User: The target is a Uma2 family endonuclease from Actinomycetota: MHPRGGPMTHATQAVPGERPMSWDEYDSLGPDIRGEYIDGNLVVSPSPARTHQRICRRLANLIEAVVPDGIEVDEGWAWKPGRDEFVPDVLVYPHTDETVRFTGMPLLAVEVLSTNRGDDLVRKTTKYAEVGLRHYWIVDPRDHLLDAYELQGGVYHRTGRLLDDESGELSFGAVTVKIDLGDLLGS

The starting design is a 69-residue minibinder: MIKIKISELEGGVYAVEIRNEDTDESVILFVNEETMKKIEDKSDEEVLEEILKSLSKERREYIKKLIKR

Structure prediction before any mutation:
């Protein structure tokens, strides 16, 4: 038989949603089908819209411009602090030789909200607090806000907020980032 | 005195801000629609009680101390 078979000869796109699997099975899926691994499930989000990707890139660039040498910034790099593996929209972390996933503690993780990610975000935020992620930012493009949070006592405190088209400074640790929210969220 | 502000964020996520009006300190918790149904139309004190039930003892005690300052 010369033709390739159906879905099995093309990498099957993971359907958005959750499927139980072991870590070894998840890890074996390869980069083309990678989602997140949370509570023993492959978790697949819908593909991001162009605007979502632009916001992530703009924010990563703003942060990268001000972090000291030895601090790295990436969009969509996997972070595995324990049993779970997350893929925050932006990850700020100390230099590492790791290439597949980061297993240390980032300085900051950022989530840029989009349609159909709500339940995942609630769960992820809880888990970020559990593993001790000190600095956590949420960007809501629909409601035009950026909130900065810092972990104390296992709970996040808001340490900064930008609304609508405000410009201001937001910090994580010793790093301060100047952000024009209107420019960040613009098309 | 506490003040609770609940904001719907994109994707069916609700941010619950619990603020001590005397100290201006606040904490943020996130809940889904299921939890929102349990707390809609309730007083700030009733919302606080419901949310505290879902937290670990350590987090619950931390928040209780924060709101009593």
């Amino acid at each position: 038989m010369h033709p390739r078979g159906g879905p099995m000869t093309h990498a099957t796109q993971a359907v958005p949603g959750e499927r139980p699997m072991s870590w070894d099975e998840y890890d074996s899926l390869g980069p083309d089908i990678r989602g997140e691994y949370i509570d023993g499930n492959l978790v697949v989000s819908p593909s991001p819209a162009r605007t979502h990707q632009r916001i992530c890139r703009r924010l990563a660039n703003l942060i990268e411009a001000v972090v000291p040498d030895g601090i790295e910034v990436d969009e969509g790099w996997a972070w595995k602090p324990g049993r779970d593996e997350f893929v925050p929209d932006v990850l700020v972390y100390p230099h590492t030789d790791e290439t597949v996933r980061f297993t240390g503690m980032p300085l900051l993780a950022v989530e840029v909200l989009s349609t159909n990610r709500g339940d995942d975000l609630v769960r992820k935020t809880t888990k970020y607090a559990e593993v001790g992620l000190r600095h956590y930012w949420i960007v809501d493009p629909r409601d035009h806000l950026l909130d900065a949070y810092e972990l104390q006592g296992g709970v996040y405190h808001r340490t900064g907020r930008l609304l609508d088209d405000e410009s201001g400074e937001l910090s994580f640790g010793a790093v301060t980032v100047k952000i024009d929210l209107g420019d960040l969220l613009g098309s | 005195m506490i003040k609770i502000k609940i904001s719907e964020l994109e994707g069916g996520v609700y941010a619950v801000e619990i603020r001590n009006e005397d100290t201006d300190e606040s904490v943020i918790l996130f809940v889904n629609e299921e939890t929102m149904k349990k707390i809609e139309d309730k007083s700030d004190e009733e919302v606080l009680e419901e949310i505290l039930k879902s937290l670990s003892k350590e987090r619950r005690e931390y928040i209780k101390k924060l709101i009593k300052r």

Where does it sit on the target?

Model: The binder's third strand pairs with the target's backbone at Tyr156 and His157, and binder Phe30 rests against target Thr125, Ile138 and Tyr149. The binder loop containing Glu10 and Gly11 meets the target around Leu113, Gly118, Asp140 and Arg142. The binder's third helix covers the target's turn from Gln152 to Val155.

All structures and outcomes here are computed rather than measured, with each mutation judged by how a prediction rates the interface.

User: What happens in the first round, with histidine in place of Arg59?

Model: The design ranks lower, so the starting sequence remains the parent, the best design so far and the basis for the next mutation. Arg59, in the binder's third helix, lies against target Gly154 and Val155 and hydrogen-bonds to the Gly154 backbone. Histidine yields no reliable placement of the binder. Its shorter, stiffer side chain may struggle to reach that backbone.

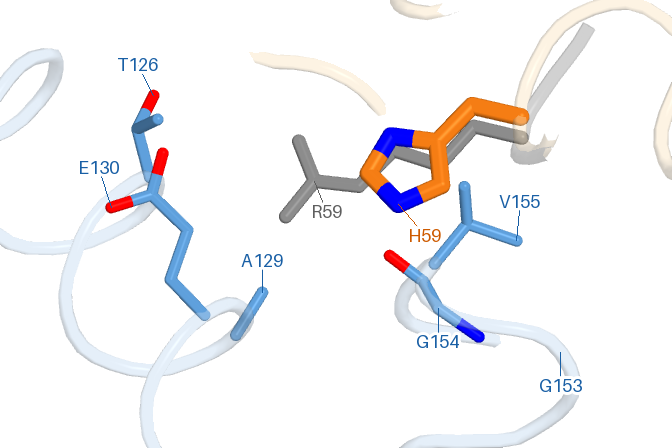
Histidine (orange) in place of Arg59 (gray), with target residues including Glu130, Gly154 and Val155 in blue. Throughout, dashed lines are the polar contacts of just the one model drawn; the description keeps to bonds found in a majority of the models.

User: And tyrosine in place of Glu10?

Model: The modelled interface improves, and this becomes the parent. In the binder's loop, glutamate touches target Leu113, Ser114 and Arg142 but puts a negative charge near target Asp140. Tyrosine gives up hydrogen bonds to the target backbone at Thr115 and Arg142, keeps its own backbone bond to Asp140, and extends the packing to Thr115 and Pro141. Broader contact and relief of repulsion probably both help.

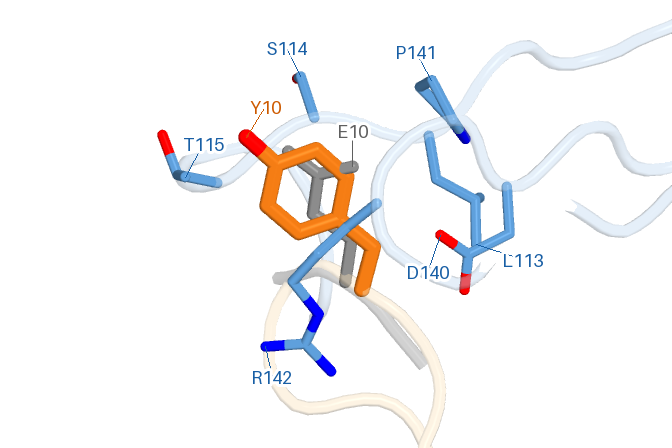
Tyrosine in place of Glu10, with target Leu113 to Thr115 and Asp140 to Arg142.

User: What about glutamine in place of Arg59?

Model: Computed binding goes up, and Gln59 is carried forward. In this parent, arginine also reaches target Ala129 and forms a salt bridge with Glu130. Glutamine loses those contacts but still lies against target Gly154 and Val155 and bonds to the Gly154 backbone. A flexible amide may serve this turn better than either a long, charged arginine or a rigid histidine ring.

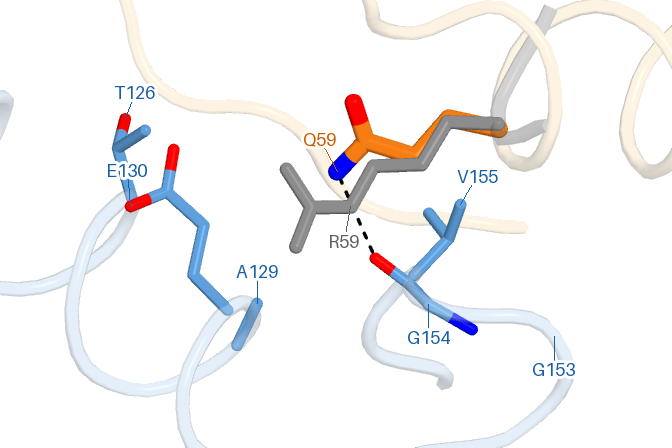
Glutamine in place of Arg59, shown with target Ala129, Glu130, Gly154 and Val155.

User: How does proline in place of Glu17 fare?

Model: It ranks far lower and is dropped. Glu17, on the binder's second strand, forms a salt bridge with target Arg158, and with proline the prediction cannot settle on a complex. Proline removes both the charge and a backbone hydrogen-bond donor, so the cause could be the lost bridge, a disturbed strand or both.

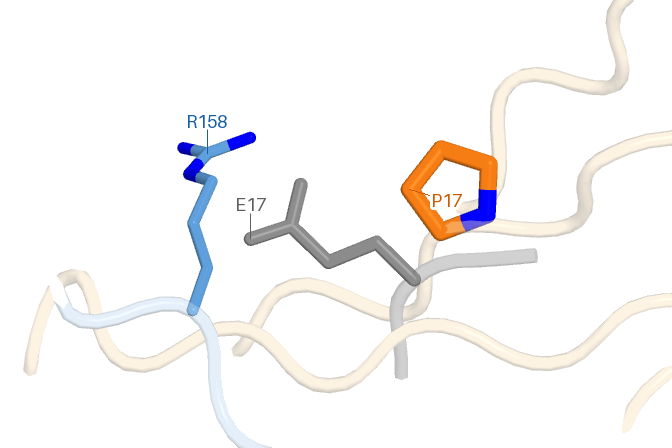
Proline in place of Glu17, with target Arg158.

User: What does glutamate in place of Tyr62 do?

Model: It is predicted to be neutral, and Tyr62 stays. From the binder's third helix, either side chain contacts target Gln152, Gly153, Val155 and His157 and hydrogen-bonds to that histidine. Binder Ser26 loses its backbone bond to target His157, and binder Ile63 its contact with target Val155, at no clear net cost. The aromatic ring seems dispensable.

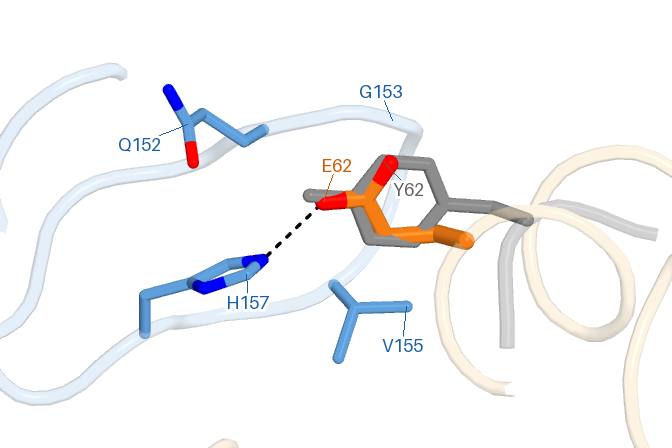
Glutamate in place of Tyr62, beside target Gln152, Gly153, Val155 and His157.

User: And lysine in place of Ile28?

Model: The modelled interface deteriorates sharply, so the parent is unchanged. Ile28 sits on the binder's third strand, pairing backbone to backbone with target Tyr156 while its side chain meets target Tyr149 and Arg158. The lysine variant has no trustworthy pose. A long, positive side chain near Arg158 plausibly upsets the strand pairing.

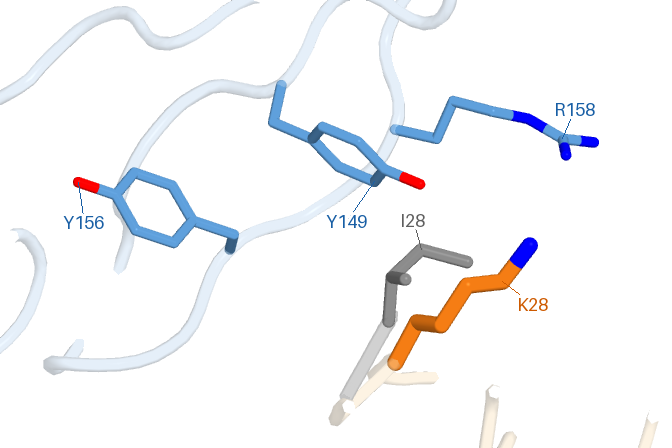
Lysine in place of Ile28, with target Tyr149, Tyr156 and Arg158.

User: What comes of proline in place of Val13?

Model: This ranks higher and joins the parent. Valine, at the start of the binder's second strand, touches Gly118, Leu121 and Val122 on a target helix. Proline keeps Gly118 and Leu121, while binder Phe30 picks up target Val122 and binder Glu8 gains a backbone hydrogen bond to target Arg142. Proline may help by shaping the adjoining loop.

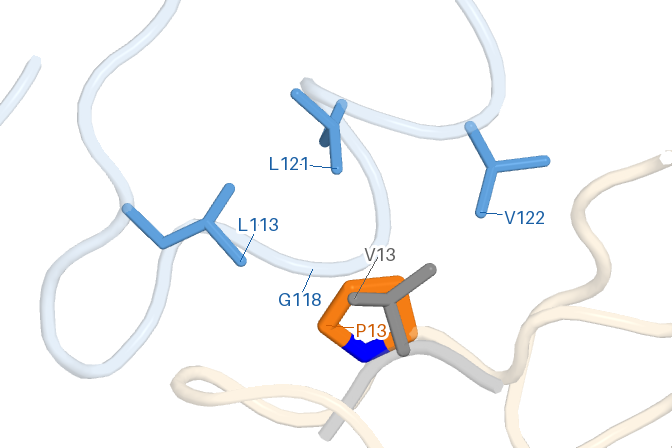
Proline in place of Val13, near target Gly118, Leu121 and Val122.

User: Then serine in place of Pro13?

Model: Computed binding hardly moves, and proline is retained. Where proline sits against target Gly118 and Leu121, serine only grazes Leu121 and Val122. Because flexible serine does about as well, rigidity alone is unlikely to explain proline's advantage over valine. The site may simply prefer a compact residue without valine's branching.

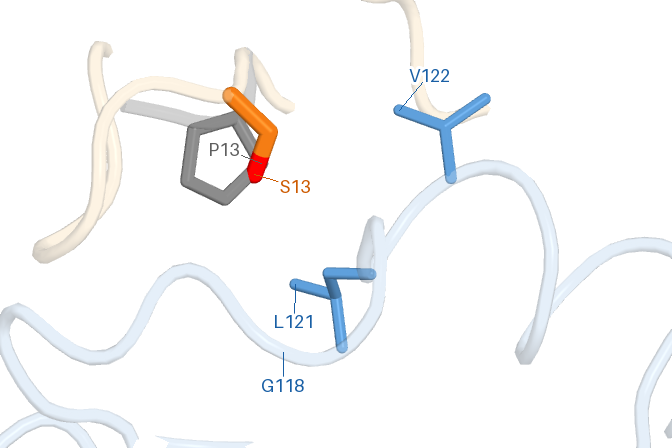
Serine in place of Pro13, with target Gly118, Leu121 and Val122.

User: What about arginine in place of Glu17?

Model: It is predicted to be strongly deleterious, so Glu17 stays. The salt bridge partner of target Arg158 becomes another positive charge, and the binder's placement becomes uncertain. Arginine, unlike proline, usually suits a strand, so the two mutations together suggest that the negative charge itself matters.

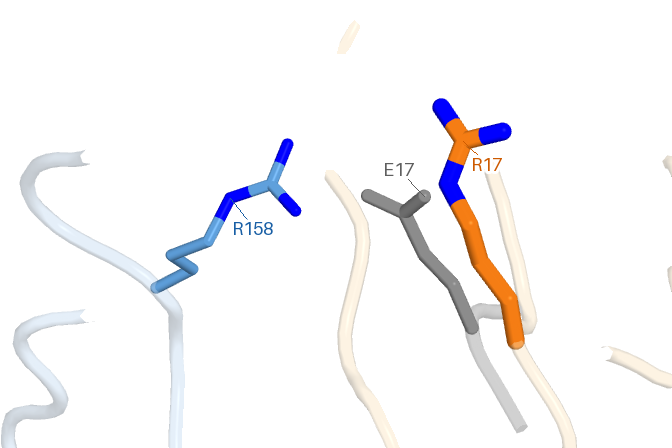
Arginine in place of Glu17, with target Arg158.

User: How does the round with glutamate in place of Tyr10 go?

Model: Computed binding goes down steeply, and the parent keeps tyrosine. This reversion preserves the backbone bond to target Asp140 and regains a hydrogen bond to the backbone of target Arg142. However, it loses target Pro141 and again brings an acid close to Asp140, supporting the idea that this patch prefers a broad, uncharged side chain.

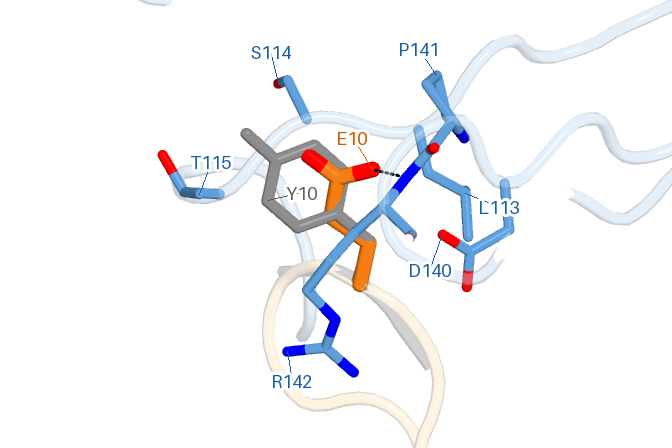
Glutamate in place of Tyr10, with target Leu113 to Thr115 and Asp140 to Arg142.

User: And lysine in place of Gly11?

Model: The design ranks much lower and is set aside. Gly11 makes a backbone-to-backbone hydrogen bond with target Gly118, whereas lysine loses it and brings a positive charge near target Arg142. The neighbours suffer too: binder Glu8 and Tyr10 lose their backbone bonds to target Arg142 and Asp140, respectively, and binder Leu9 leaves target Leu113. Bulk and repulsion may together displace the loop.

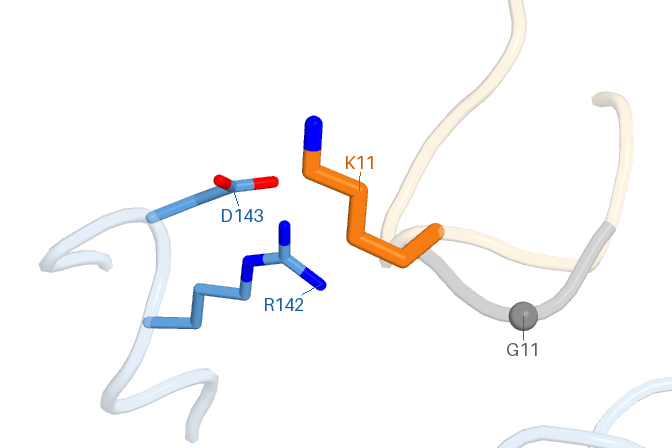
Lysine in place of Gly11, with the old binder overlaid on the new pose beside target Arg142 and Asp143.

User: What does threonine in place of Ile28 do?

Model: It is predicted to be beneficial, and Thr28 enters the parent. Both residues touch target Tyr149 and pair with the backbone of target Tyr156, so the contacts do not explain the gain. Unlike lysine, threonine shares isoleucine's lack of charge and strand-friendly beta branching, which may be why it fits.

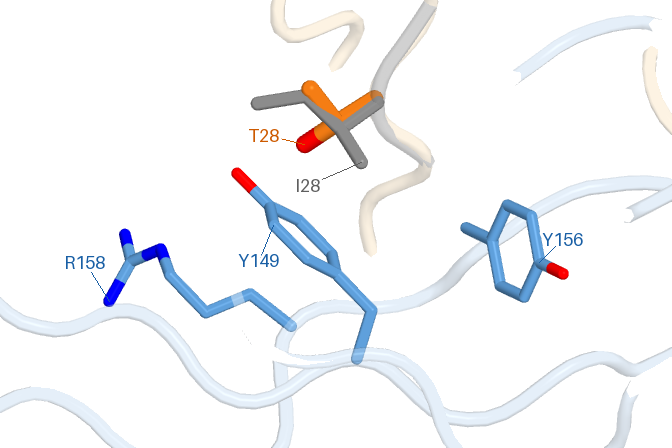
Threonine in place of Ile28, with target Tyr149, Tyr156 and Arg158.

User: How about tyrosine in place of Glu58?

Model: The ranking is essentially unchanged, so Glu58 remains. Glutamate, in the binder's third helix, only brushes target Gly153, and tyrosine lies more fully against it. Extra contact at this edge of the site apparently adds little.

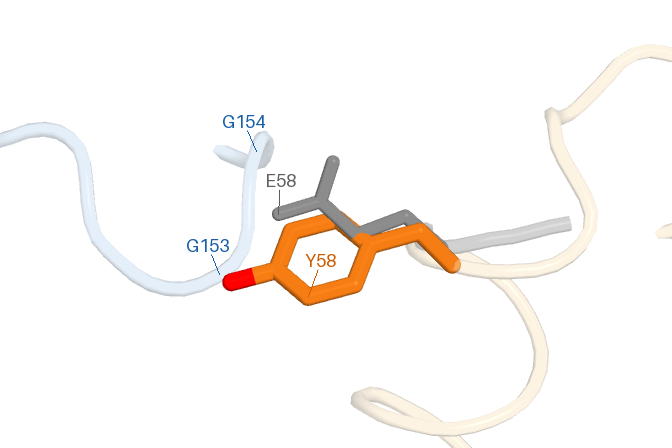
Tyrosine in place of Glu58, beside target Gly153 and Gly154.

User: And glutamate in place of Gly11?

Model: The modelled interface deteriorates, and glycine stays. In the current parent, Gly11 lightly touches target Ser114, Thr115 and Gly118. Glutamate settles against Thr115, and binder Tyr62 gains a hydrogen bond to target Gln152, but binder Glu8 again loses its backbone bond to target Arg142. Since both charges rank lower here, the loop probably depends on glycine's small size or backbone freedom.

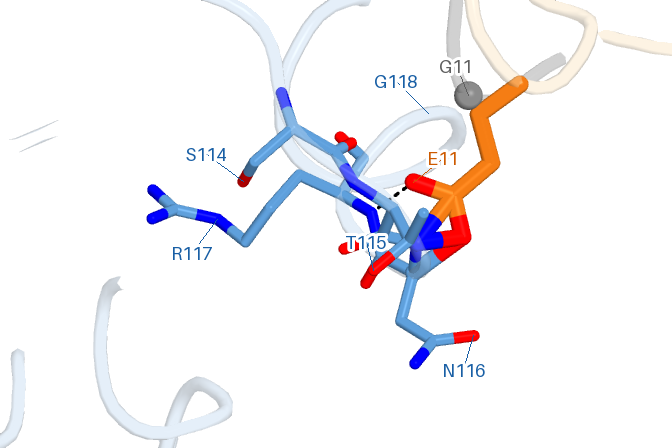
Glutamate in place of Gly11, with target Ser114 through Gly118.

User: What happens with phenylalanine in place of Tyr14?

Model: Computed binding stays about level, and the mutation is not kept. Neither residue at this position on the binder's second strand makes lasting contact with the target, so removing the hydroxyl takes little from the interface.

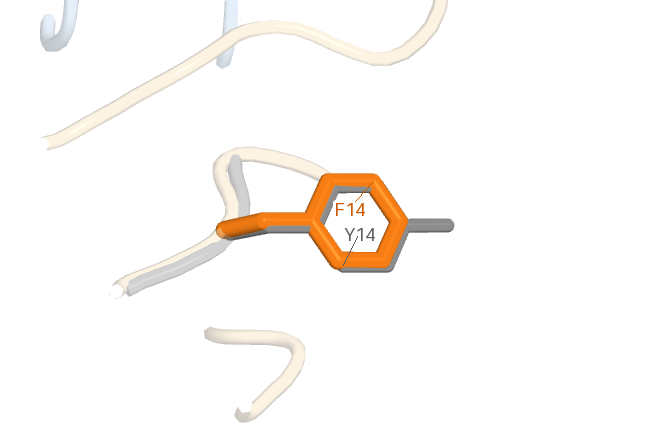
Phenylalanine in place of Tyr14, with no target residue near enough to show.

User: What does serine in place of Pro13 do now that the parent has Thr28?

Model: It is again predicted to be neutral, and Pro13 stays. Serine holds on to target Gly118 but lacks proline's contact with Leu121, which suggests that this contact is not essential.

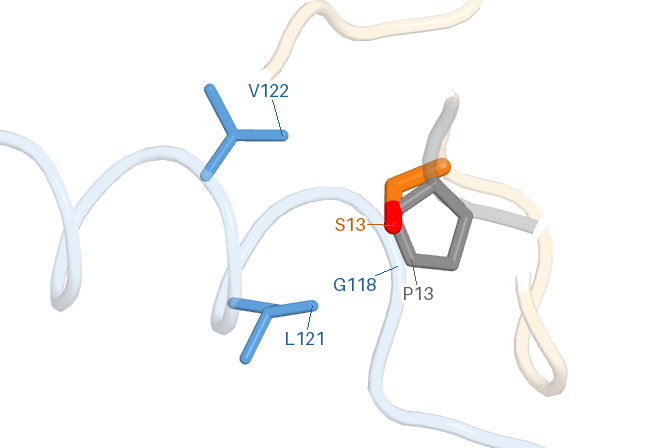
Serine in place of Pro13, alongside target Gly118, Leu121 and Val122.

User: And glycine in place of Ser54?

Model: It ranks about level with the parent, which keeps serine. This position in the binder's second helix has no consistent target contact before or after. Glycine can loosen a helix, but no such cost is evident in the modelled interface.

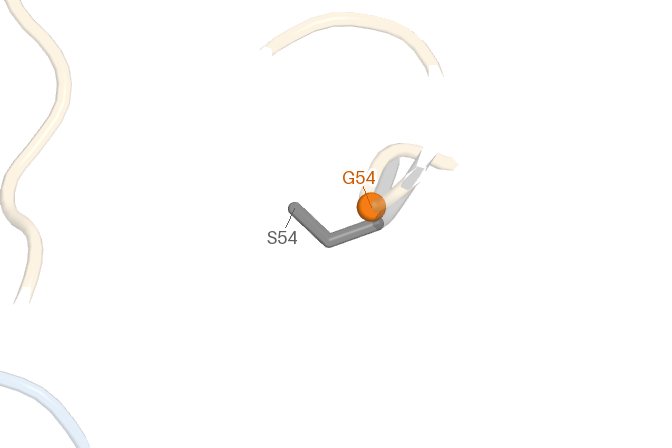
Glycine in place of Ser54, with no target residue within drawing range.

User: What about isoleucine in place of Val31?

Model: The modelled interface is much the same, so Val31 is retained. Both side chains, on the binder's third strand, only skim target Val122, and the extra carbon finds no new packing against the target.

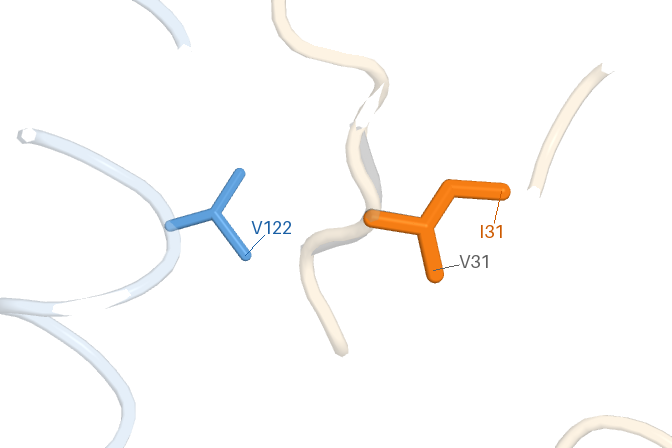
Isoleucine in place of Val31, near target Val122.

User: Which design is best overall?

Model: It carries Tyr10, Pro13, Thr28 and Gln59, ranks far higher than the start and has a confidently predicted interface: MIKIKISELYGGPYAVEIRNEDTDESVTLFVNEETMKKIEDKSDEEVLEEILKSLSKEQREYIKKLIKR

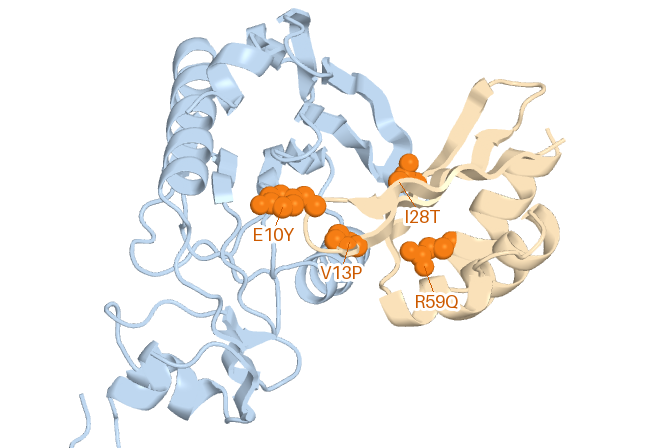
The final complex, with the target pale blue, the binder pale orange and the side chains that differ from the start as orange spheres.

User: So what does this target want from a binder?

Model: The predictions favor a binder strand paired with target Tyr156, carrying an uncharged, beta-branched residue at binder position 28, threonine ahead of isoleucine. They also favor tyrosine at binder position 10 against target Leu113 and Pro141, glycine at 11, glutamate at 17 facing target Arg158, and glutamine at 59 bonding to the backbone of target Gly154. Binder position 13 suits a compact proline or serine.

Binder Leu9, Val27, Phe30 and Ile63 supply hydrophobic packing, though no round tests them. The mutations tried at binder positions 14, 31, 54, 58 and 62 make little difference.

In the binder, the predictions argue against histidine at 59, proline at 17 and either charge at 11. They especially disfavor side chains that bring like charges together: glutamate at 10 near target Asp140, lysine at 11 near target Arg142, and arginine at 17 or lysine at 28 near target Arg158.